# Nanobody recognition of a DUF6455 domain

How does a binder engage a surface where charged side chains lie beside small nonpolar ones? The site on this DUF6455 domain-containing protein from Pseudooceanicola mixes helical alanines and leucines, loop prolines, acids and arginines. Covering nonpolar atoms is generally favorable, but stripping water from nearby charges has a cost.

Target sequence: MRTLGDTNTHVFLLKRMARATGADLSPMEEAAWSAAVTRCRSCACPGLCEAKLETAERTGDGMSEAPGFCENRDLLRSLRP

Starting nanobody: QVQLVESGGGSVQAGGSLRLSCAASGYIGSITLMAWFRQAPGKGDERVAVIGTRRGRTNYADSVKGRFTISQDNAKNTVYLQMNSLKPEDTALYYCASYIIESPYTLKMNWGQGTQVTVSS

In silico complex, binder last:
């Protein structure tokens, strides 16, 4: 039985991904945010997600979009100005 | 089955205005976000505007700020895009997307077919 990842960990990862991709979370409502965090908690590769975030944050270059494995890729794209 | 139907496109001279509509139907659950995208010939998609359906908070692409306004009529599950001071660069297929929460694990994105906007100089 597969368990979901830790909630606080994935809230942080999702916020970091939003920052890295330039997504503006202000239109997000609580129910949508909870669903997006839950999708992030189901990710099979949070370690790869963290590594890509560390690279983007270290270089300051950001990301044009979330990685292809990210369950929230399309959502984040819709929130990017 | 979710349906998004856009309307209001057409041809207009530069400086003119158009108002687009996107009506959503056939969904289970609740819509949480609606967005307008556009695709110009030979270019990738651009997110034009997004609105959160409960609180009405919005975000706009820099290229349209001050000229375009997204709004909604929650009673009719319809979102609008008022486009003023149109430029030839705004010529594109405009289409809407909706985000629907069907369950705690399901945040489903749906697309319309689009409506053409053509701005001539």
């Amino acid at each position: 039985m597969r368990t979901l990842g830790d909630t606080n960990t994935h809230v942080f990862l999702l916020k970091r991904m939003a920052r890295a991709t330039g997504a503006d979370l202000s239109p997000m409502e609580e129910a949508a945010w909870s669903a997006a965090v839950t999708r992030c908690r189901s990710c099979a590769c949070p370690g790869l997600c963290e590594a890509k975030l560390e690279t983007a944050e270290r270089t300051g270059d950001g990301m044009s979009e979330a990685p292809g494995f990210c369950e929230n890729r399309d959502l984040l794209r819709s929130l990017r100005p | 089955q979710v349906q998004l139907v856009e309307s209001g496109g057409g041809s207009v001279q530069a400086g003119g205005s158009l108002r687009l509509s996107c009506a959503a139907s056939g969904y289970i659950g609740s819509i949480t976000l609606m967005a307008w995208f556009r695709q110009a010939p030979g270019k990738g998609d651009e997110r034009v505007a997004v609105i959160g359906t409960r609180r009405g908070r919005t975000n706009y692409a820099d290229s349209v700020k001050g000229r375009f306004t997204i709004s909604q009529d929650n009673a009719k599950n319809t979102v609008y895009l008022q486009m003023n001071s149109l430029k030839p660069e705004d010529t594109a297929l405009y289409y809407c997307a909706s985000y629907i929460i069907e369950s705690p694990y399901t945040l489903k994105m749906n697309w319309g077919q689009g409506t053409q906007v053509t701005v001539s100089s």

All structures and effects on binding are computed predictions, not measurements. Numbering is sequential along each chain, with no antibody scheme. Each variant is built on the running best, initially the starting nanobody, and compared with it.

## 1. M109R

The binder's M109, in CDR3, rests against target D74. Following M109R, predicted affinity decreases. Arginine could in principle pair with the aspartate, but no reliable bound geometry emerges to explain the loss.

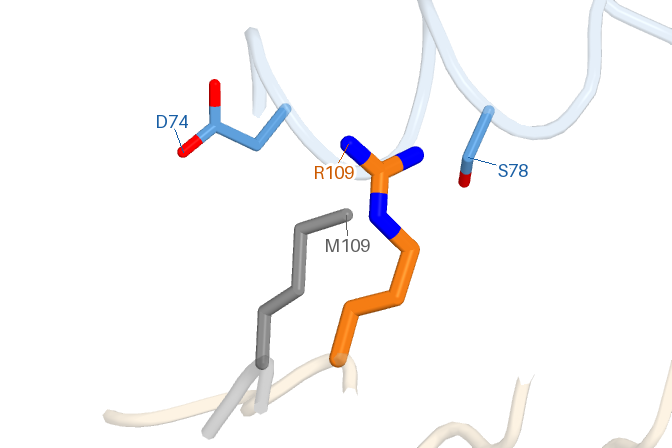
M109R near target D74 and S78, with the old side chain gray, the new one orange and target residues blue. In every panel, a dashed line is a polar contact in that particular model; only those that persist from model to model count as bonds in the text.

## 2. L33I/V50A

In CDR1, L33 lies against target P27, while V50 in CDR2 grazes target P27 and S78. In this variant the modelled interaction is weakened, and the binder's placement is uncertain. Either reshaping or shrinking a side chain could loosen the fit around the proline.

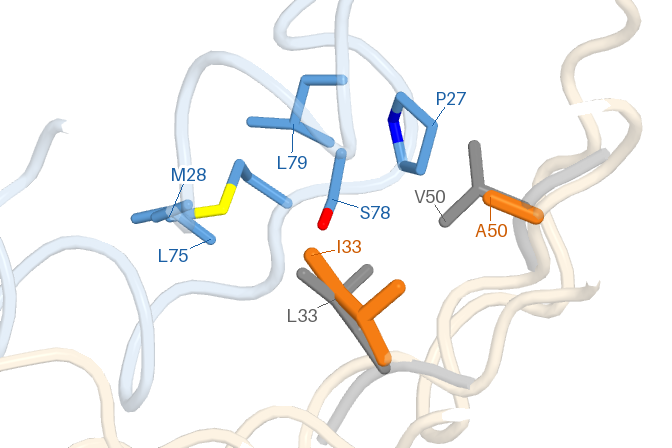
L33I/V50A laid onto the earlier pose, with target P27, M28, S78 and L79.

## 3. R57Y

R57 in CDR2 contacts target S26. Judging by the prediction, tyrosine seems to hurt binding. Its contacts cannot be assigned, although a rigid ring may suit this target loop less well than a flexible cation.

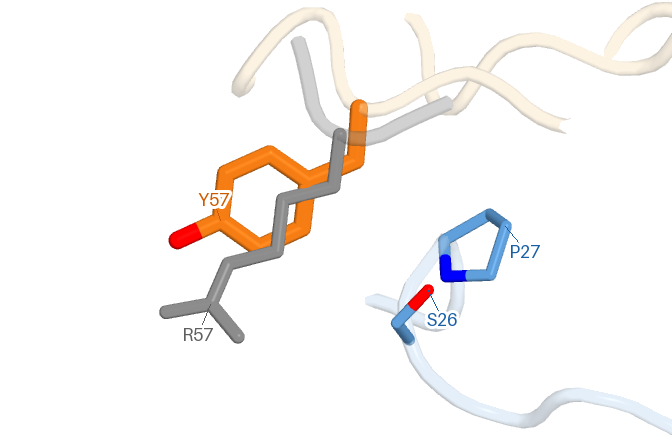
R57Y beside target S26 and P27.

## 4. L33F/R55W

The binder's L33 meets target P27, and the backbone of R55, in CDR2, hydrogen-bonds to target E29. With both made aromatic, computed affinity decreases. Crowding is plausible, but there is no dependable structure, and neither replacement can be singled out.

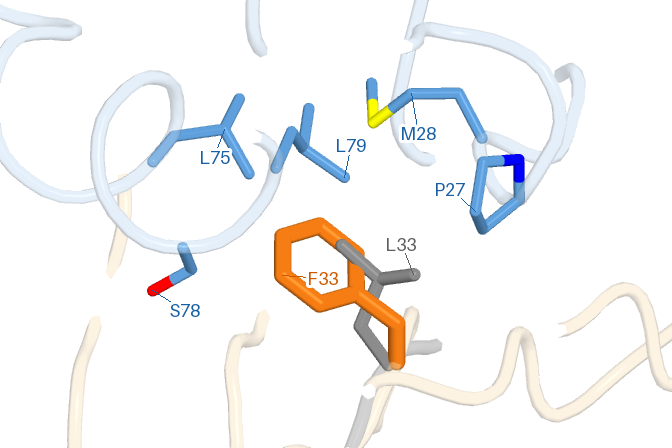
L33F superimposed on the earlier pose, with target P27, M28, L75 and L79.

## 5. T32Q/R57H

T32 in CDR1 hydrogen-bonds to target E29 and touches target A32, while binder R57 meets target S26. The predicted interaction is weakened, with no well-defined binding mode. Glutamine may overreach threonine's hydrogen bond, though the histidine could equally be responsible.

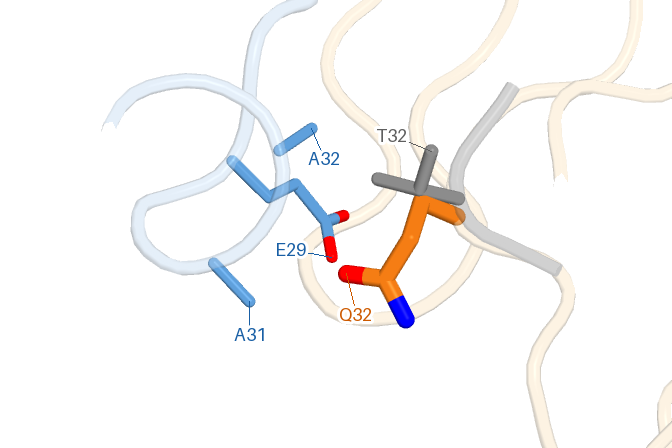
T32Q near target E29, A31 and A32.

## 6. L107F

L107 in CDR3 leans on R39 in a target helix. Phenylalanine seems to hurt predicted binding. The geometry is unresolved, so a poor fit of the broader ring is only a conjecture. The starting nanobody remains the running best.

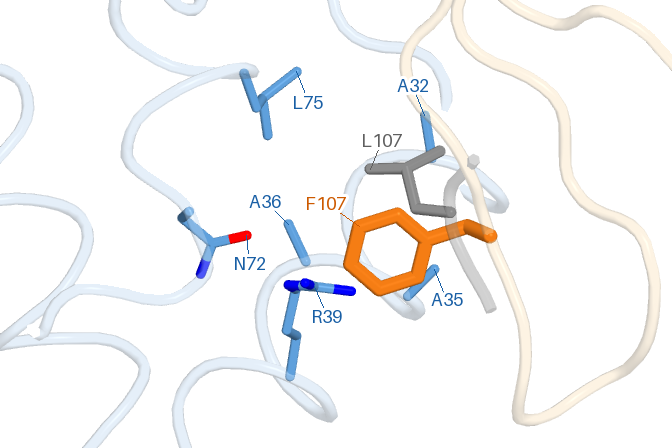
L107F with target A35, A36, R39 and L75.

## 7. R55K/M109R

Binder R55 bonds through its backbone to target E29, and binder M109 touches target D74. Predicted affinity is roughly maintained, and the variant is not carried forward.

R109 keeps the contact with D74 and adds a salt bridge, whereas K55 only brushes E29. A gain may offset a loss, but these contacts do not explain why M109R alone fares worse.

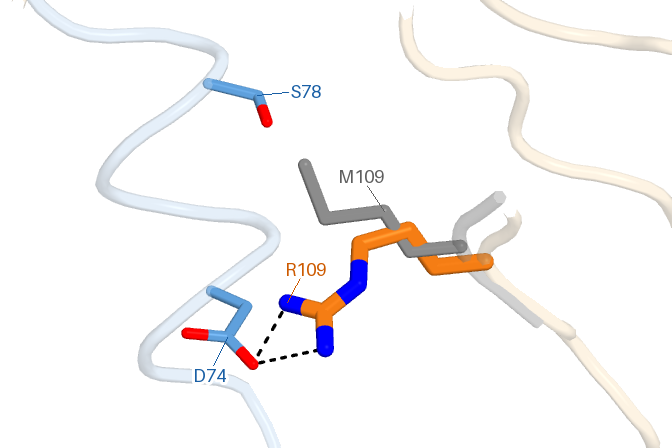
M109R beside target D74 and S78.

## 8. R55V

Here R55, with its backbone hydrogen bond to target E29, is replaced alone. The modelled interaction is strengthened, and this variant becomes the running best.

V55 packs against target P27 and E29. Binder T32 also settles against E29, and binder L33 reaches target L79. The backbone bonds from binder positions 54 and 55 to E29 disappear, as does the packing of binder N59 on target D24. A compact nonpolar group on the proline loop apparently outweighs these losses.

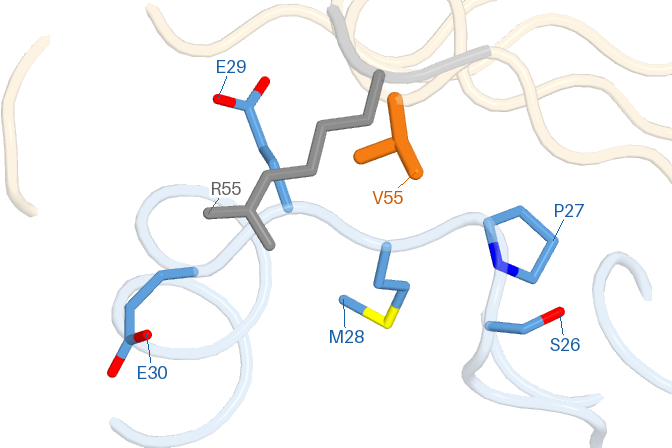
R55V with target S26, P27, M28 and E29.

## 9. T32K

The binder's T32 now touches target E29 and A32 while hydrogen-bonding to the glutamate. Lysine seems to hurt computed binding severely, leaving no trustworthy arrangement. Its charge complements E29, but its chain is probably too long for threonine's place.

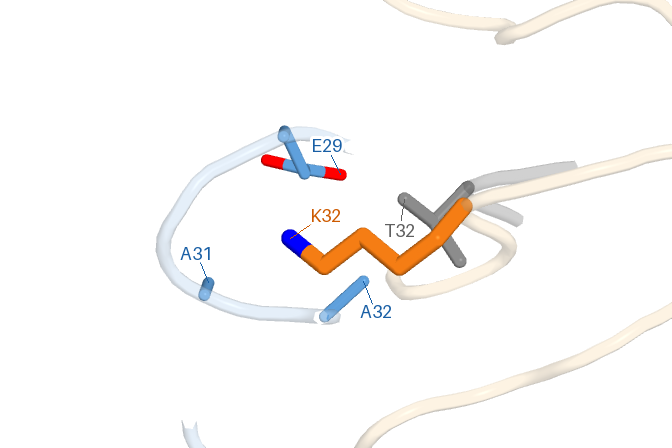
T32K laid onto the earlier pose, near target E29, A31 and A32.

## 10. Y99F

Y99 in CDR3 lies on target L75 and S78, hydrogen-bonding to S78 and the backbone of target D74. Following Y99F, predicted affinity increases, and the replacement is kept.

F99 gives up those bonds but packs against D74, L75 and S78, while binder L107 regains contact with target R39. The hydroxyl may not have repaid the cost of its removal from water, leaving the ring as the useful part.

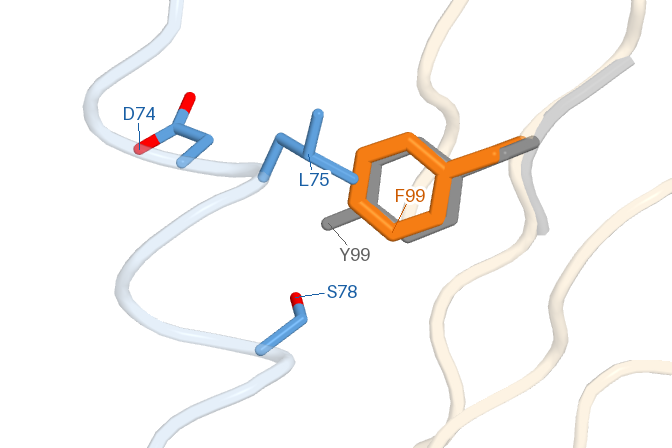
Y99F against target D74, L75 and S78.

## 11. I101Y

I101 in CDR3 covers target A31 and A32. In the I101Y variant, the predicted interaction is greatly weakened, and the binder cannot be placed with confidence. Alanines let a partner approach a helix closely, perhaps too closely to admit tyrosine.

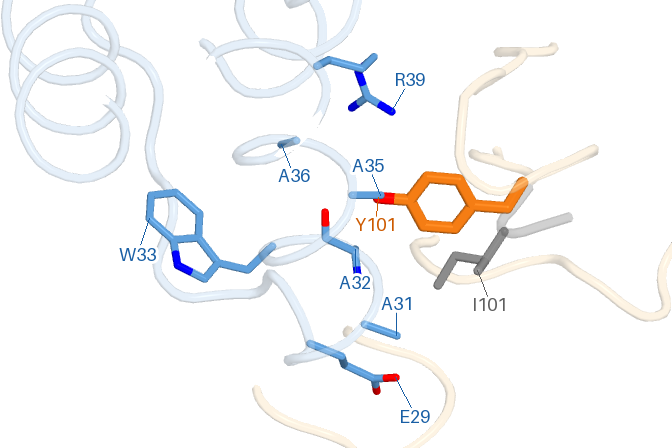
I101Y near target A31, A32, A35 and A36.

## 12. G52D/Y105F

G52 in CDR2 skims target P27, and Y105 in CDR3 contacts target T38. Together the replacements seem to hurt modelled binding badly. No clear complex emerges. Forcing a charged group into glycine's space is a likely cause, but the loss of the tyrosine hydroxyl is not tested separately.

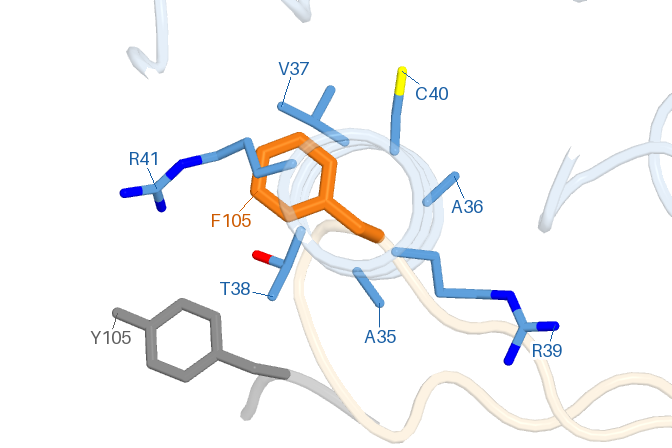
Y105F superimposed on the earlier pose, with target A35, T38 and R39.

## 13. F99K

The ring of binder F99 spans target D74, L75 and S78. With lysine here, computed affinity falls steeply. Although the new contacts are unknown, a possible charge pair with D74 appears a poor substitute for a broad nonpolar face.

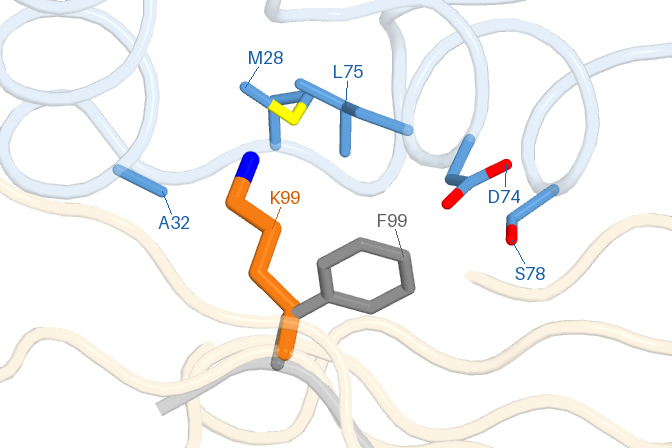
F99K laid onto the earlier pose, with target D74, L75 and S78.

## 14. I101L/M109R

Binder I101 touches target A31 and A32, and binder M109 touches target D74. The predicted interaction is strengthened, and both replacements enter the running best.

L101 retains only A31, while R109 packs on D74 and forms a salt bridge with it. Binder L107 gains target A35 and A36, binder L33 gains target M28, and binder Y105 leaves target T38. CDR3 may be reseating along the helix. Since M109R has not helped in earlier settings and I101L is untested alone, the credit belongs to the pair in this background.

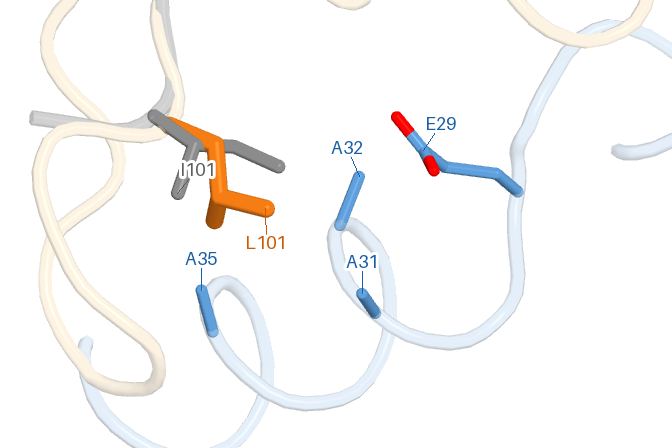
I101L beside target E29, A31, A32 and A35.

## 15. G52L/T106L

Binder G52 and T106, the latter in CDR3, make only glancing contact with target P27 and A35, respectively. Leucines here seem to hurt predicted binding greatly, and the docking becomes uncertain. A light contact need not imply an empty pocket, and either leucine may lack room.

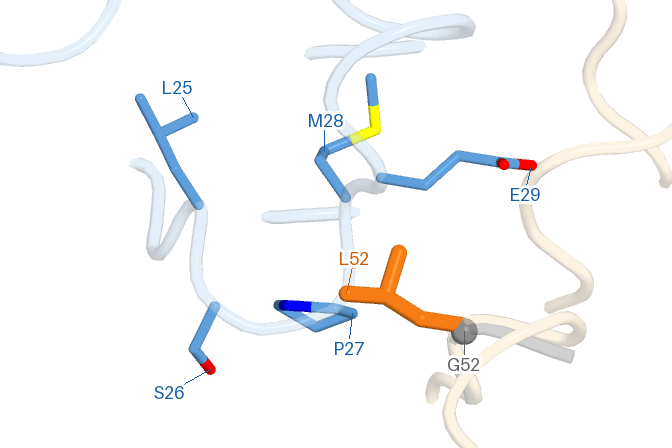
G52L superimposed on the earlier pose, near target S26, P27 and M28.

## 16. G52A

Binder G52, at the edge of target P27, now receives just a methyl group. Predicted affinity decreases sharply. No reliable structure shows why, but all the replacements at this position fit a need for glycine's small size or backbone freedom.

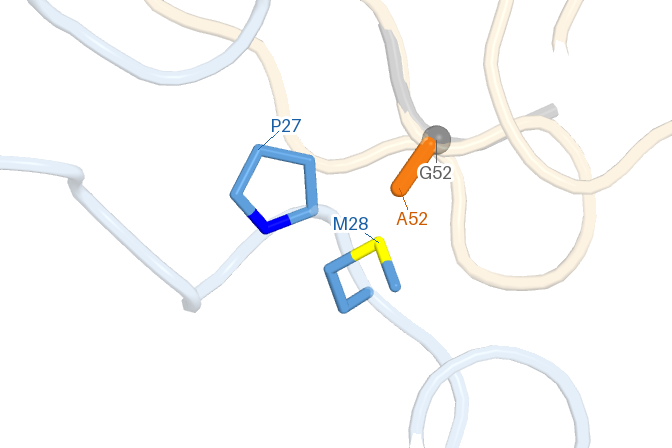
G52A laid onto the earlier pose, with target P27 and M28.

## 17. L33I

Binder L33 now nestles among target P27, M28 and L79. In the L33I variant, the modelled interaction is much weakened, and its geometry is doubtful. The residues are isomers, so shape is the likely issue: branching next to the backbone may spoil the fit. This could also account for the loss with L33I/V50A.

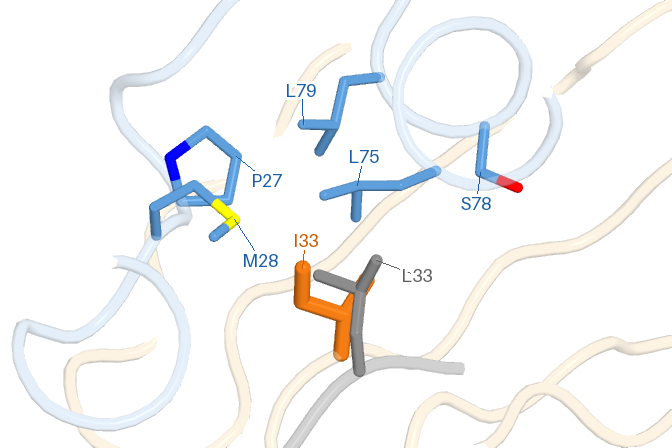
L33I among target P27, M28, L75 and L79.

## 18. M34V/N59I

M34 in CDR1 has no persistent target contact. N59 in CDR2 hydrogen-bonds to target D24 and lies against it and target P81. The pair seems to help predicted binding and is carried forward.

I59 loses the hydrogen bond but spreads across target D24, P27, L79 and P81, while binder F99 loses contact with target S78. Wider nonpolar packing is a plausible reason for the gain. V34 still makes no steady contact, though it could contribute indirectly.

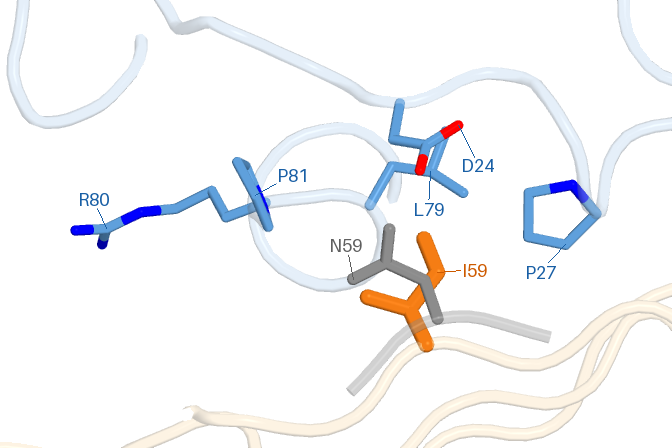
N59I with target D24, P27, L79 and P81.

## 19. T32N

Binder T32 retains its hydrogen bond to target E29 and its contact with target A32. Following T32N, computed affinity decreases greatly, and the running best stands.

N32 touches both residues but lacks the hydrogen bond. Binder V55, I59 and L107 lose target P27, P81 and A35, respectively, while binder R47, V50 and F99 gain target P81, P27 and S78. Threonine's hydroxyl may therefore help position the wider interface.

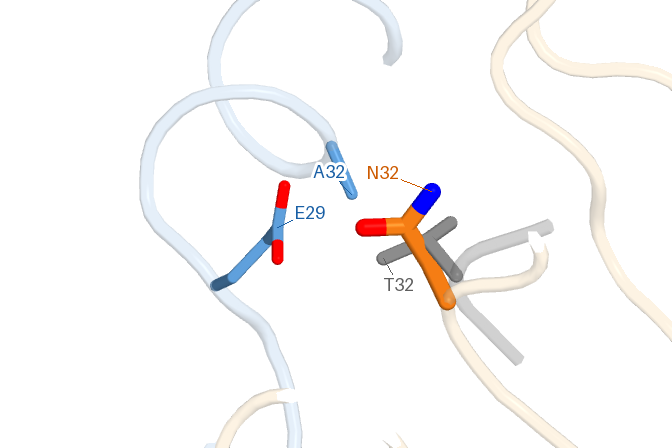
T32N beside target E29 and A32.

## What the target asks of a binder

The best design overall is variant 18, which carries M34V/R55V/N59I/Y99F/I101L/M109R. It is predicted to bind far better than the starting nanobody, with a confidently modelled interface.

Final sequence: QVQLVESGGGSVQAGGSLRLSCAASGYIGSITLVAWFRQAPGKGDERVAVIGTRVGRTIYADSVKGRFTISQDNAKNTVYLQMNSLKPEDTALYYCASFILESPYTLKRNWGQGTQVTVSS

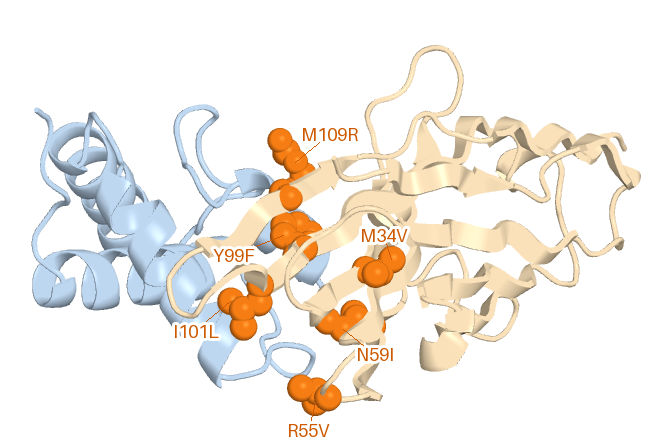
The whole final complex, with the target pale blue, the binder pale orange and side chains that differ from the start as orange spheres.

The predictions favor closely fitted aliphatic side chains around target P27, supplied by binder L33, V55 and I59, with glycine retained at 52. On the target helices, they favor phenylalanine at binder position 99 against D74 and L75, an aliphatic residue at 101 against A31, and leucine at 107 against A35, A36 and R39.

Polar contacts border this packing. Binder T32 hydrogen-bonds to target E29, and binder R54 and R109 form salt bridges with target E29 and D74, although the value of R109 depends on context. In the binder's framework, D45 pairs with target R77, R47 bonds to the backbone of target S78 and R80, and F37 and W111 add packing. No variant tests these framework residues or R54.

The predictions disfavor a side chain at binder position 52, isoleucine at 33, lysine at 99, the aromatic replacements tried at 57, 101 and 107, and the loss of threonine at 32. They tend to reward trading a hydrogen bond for well-shaped nonpolar contact at 55, 59 and 99, whereas placing a positive charge near an acid is not enough by itself.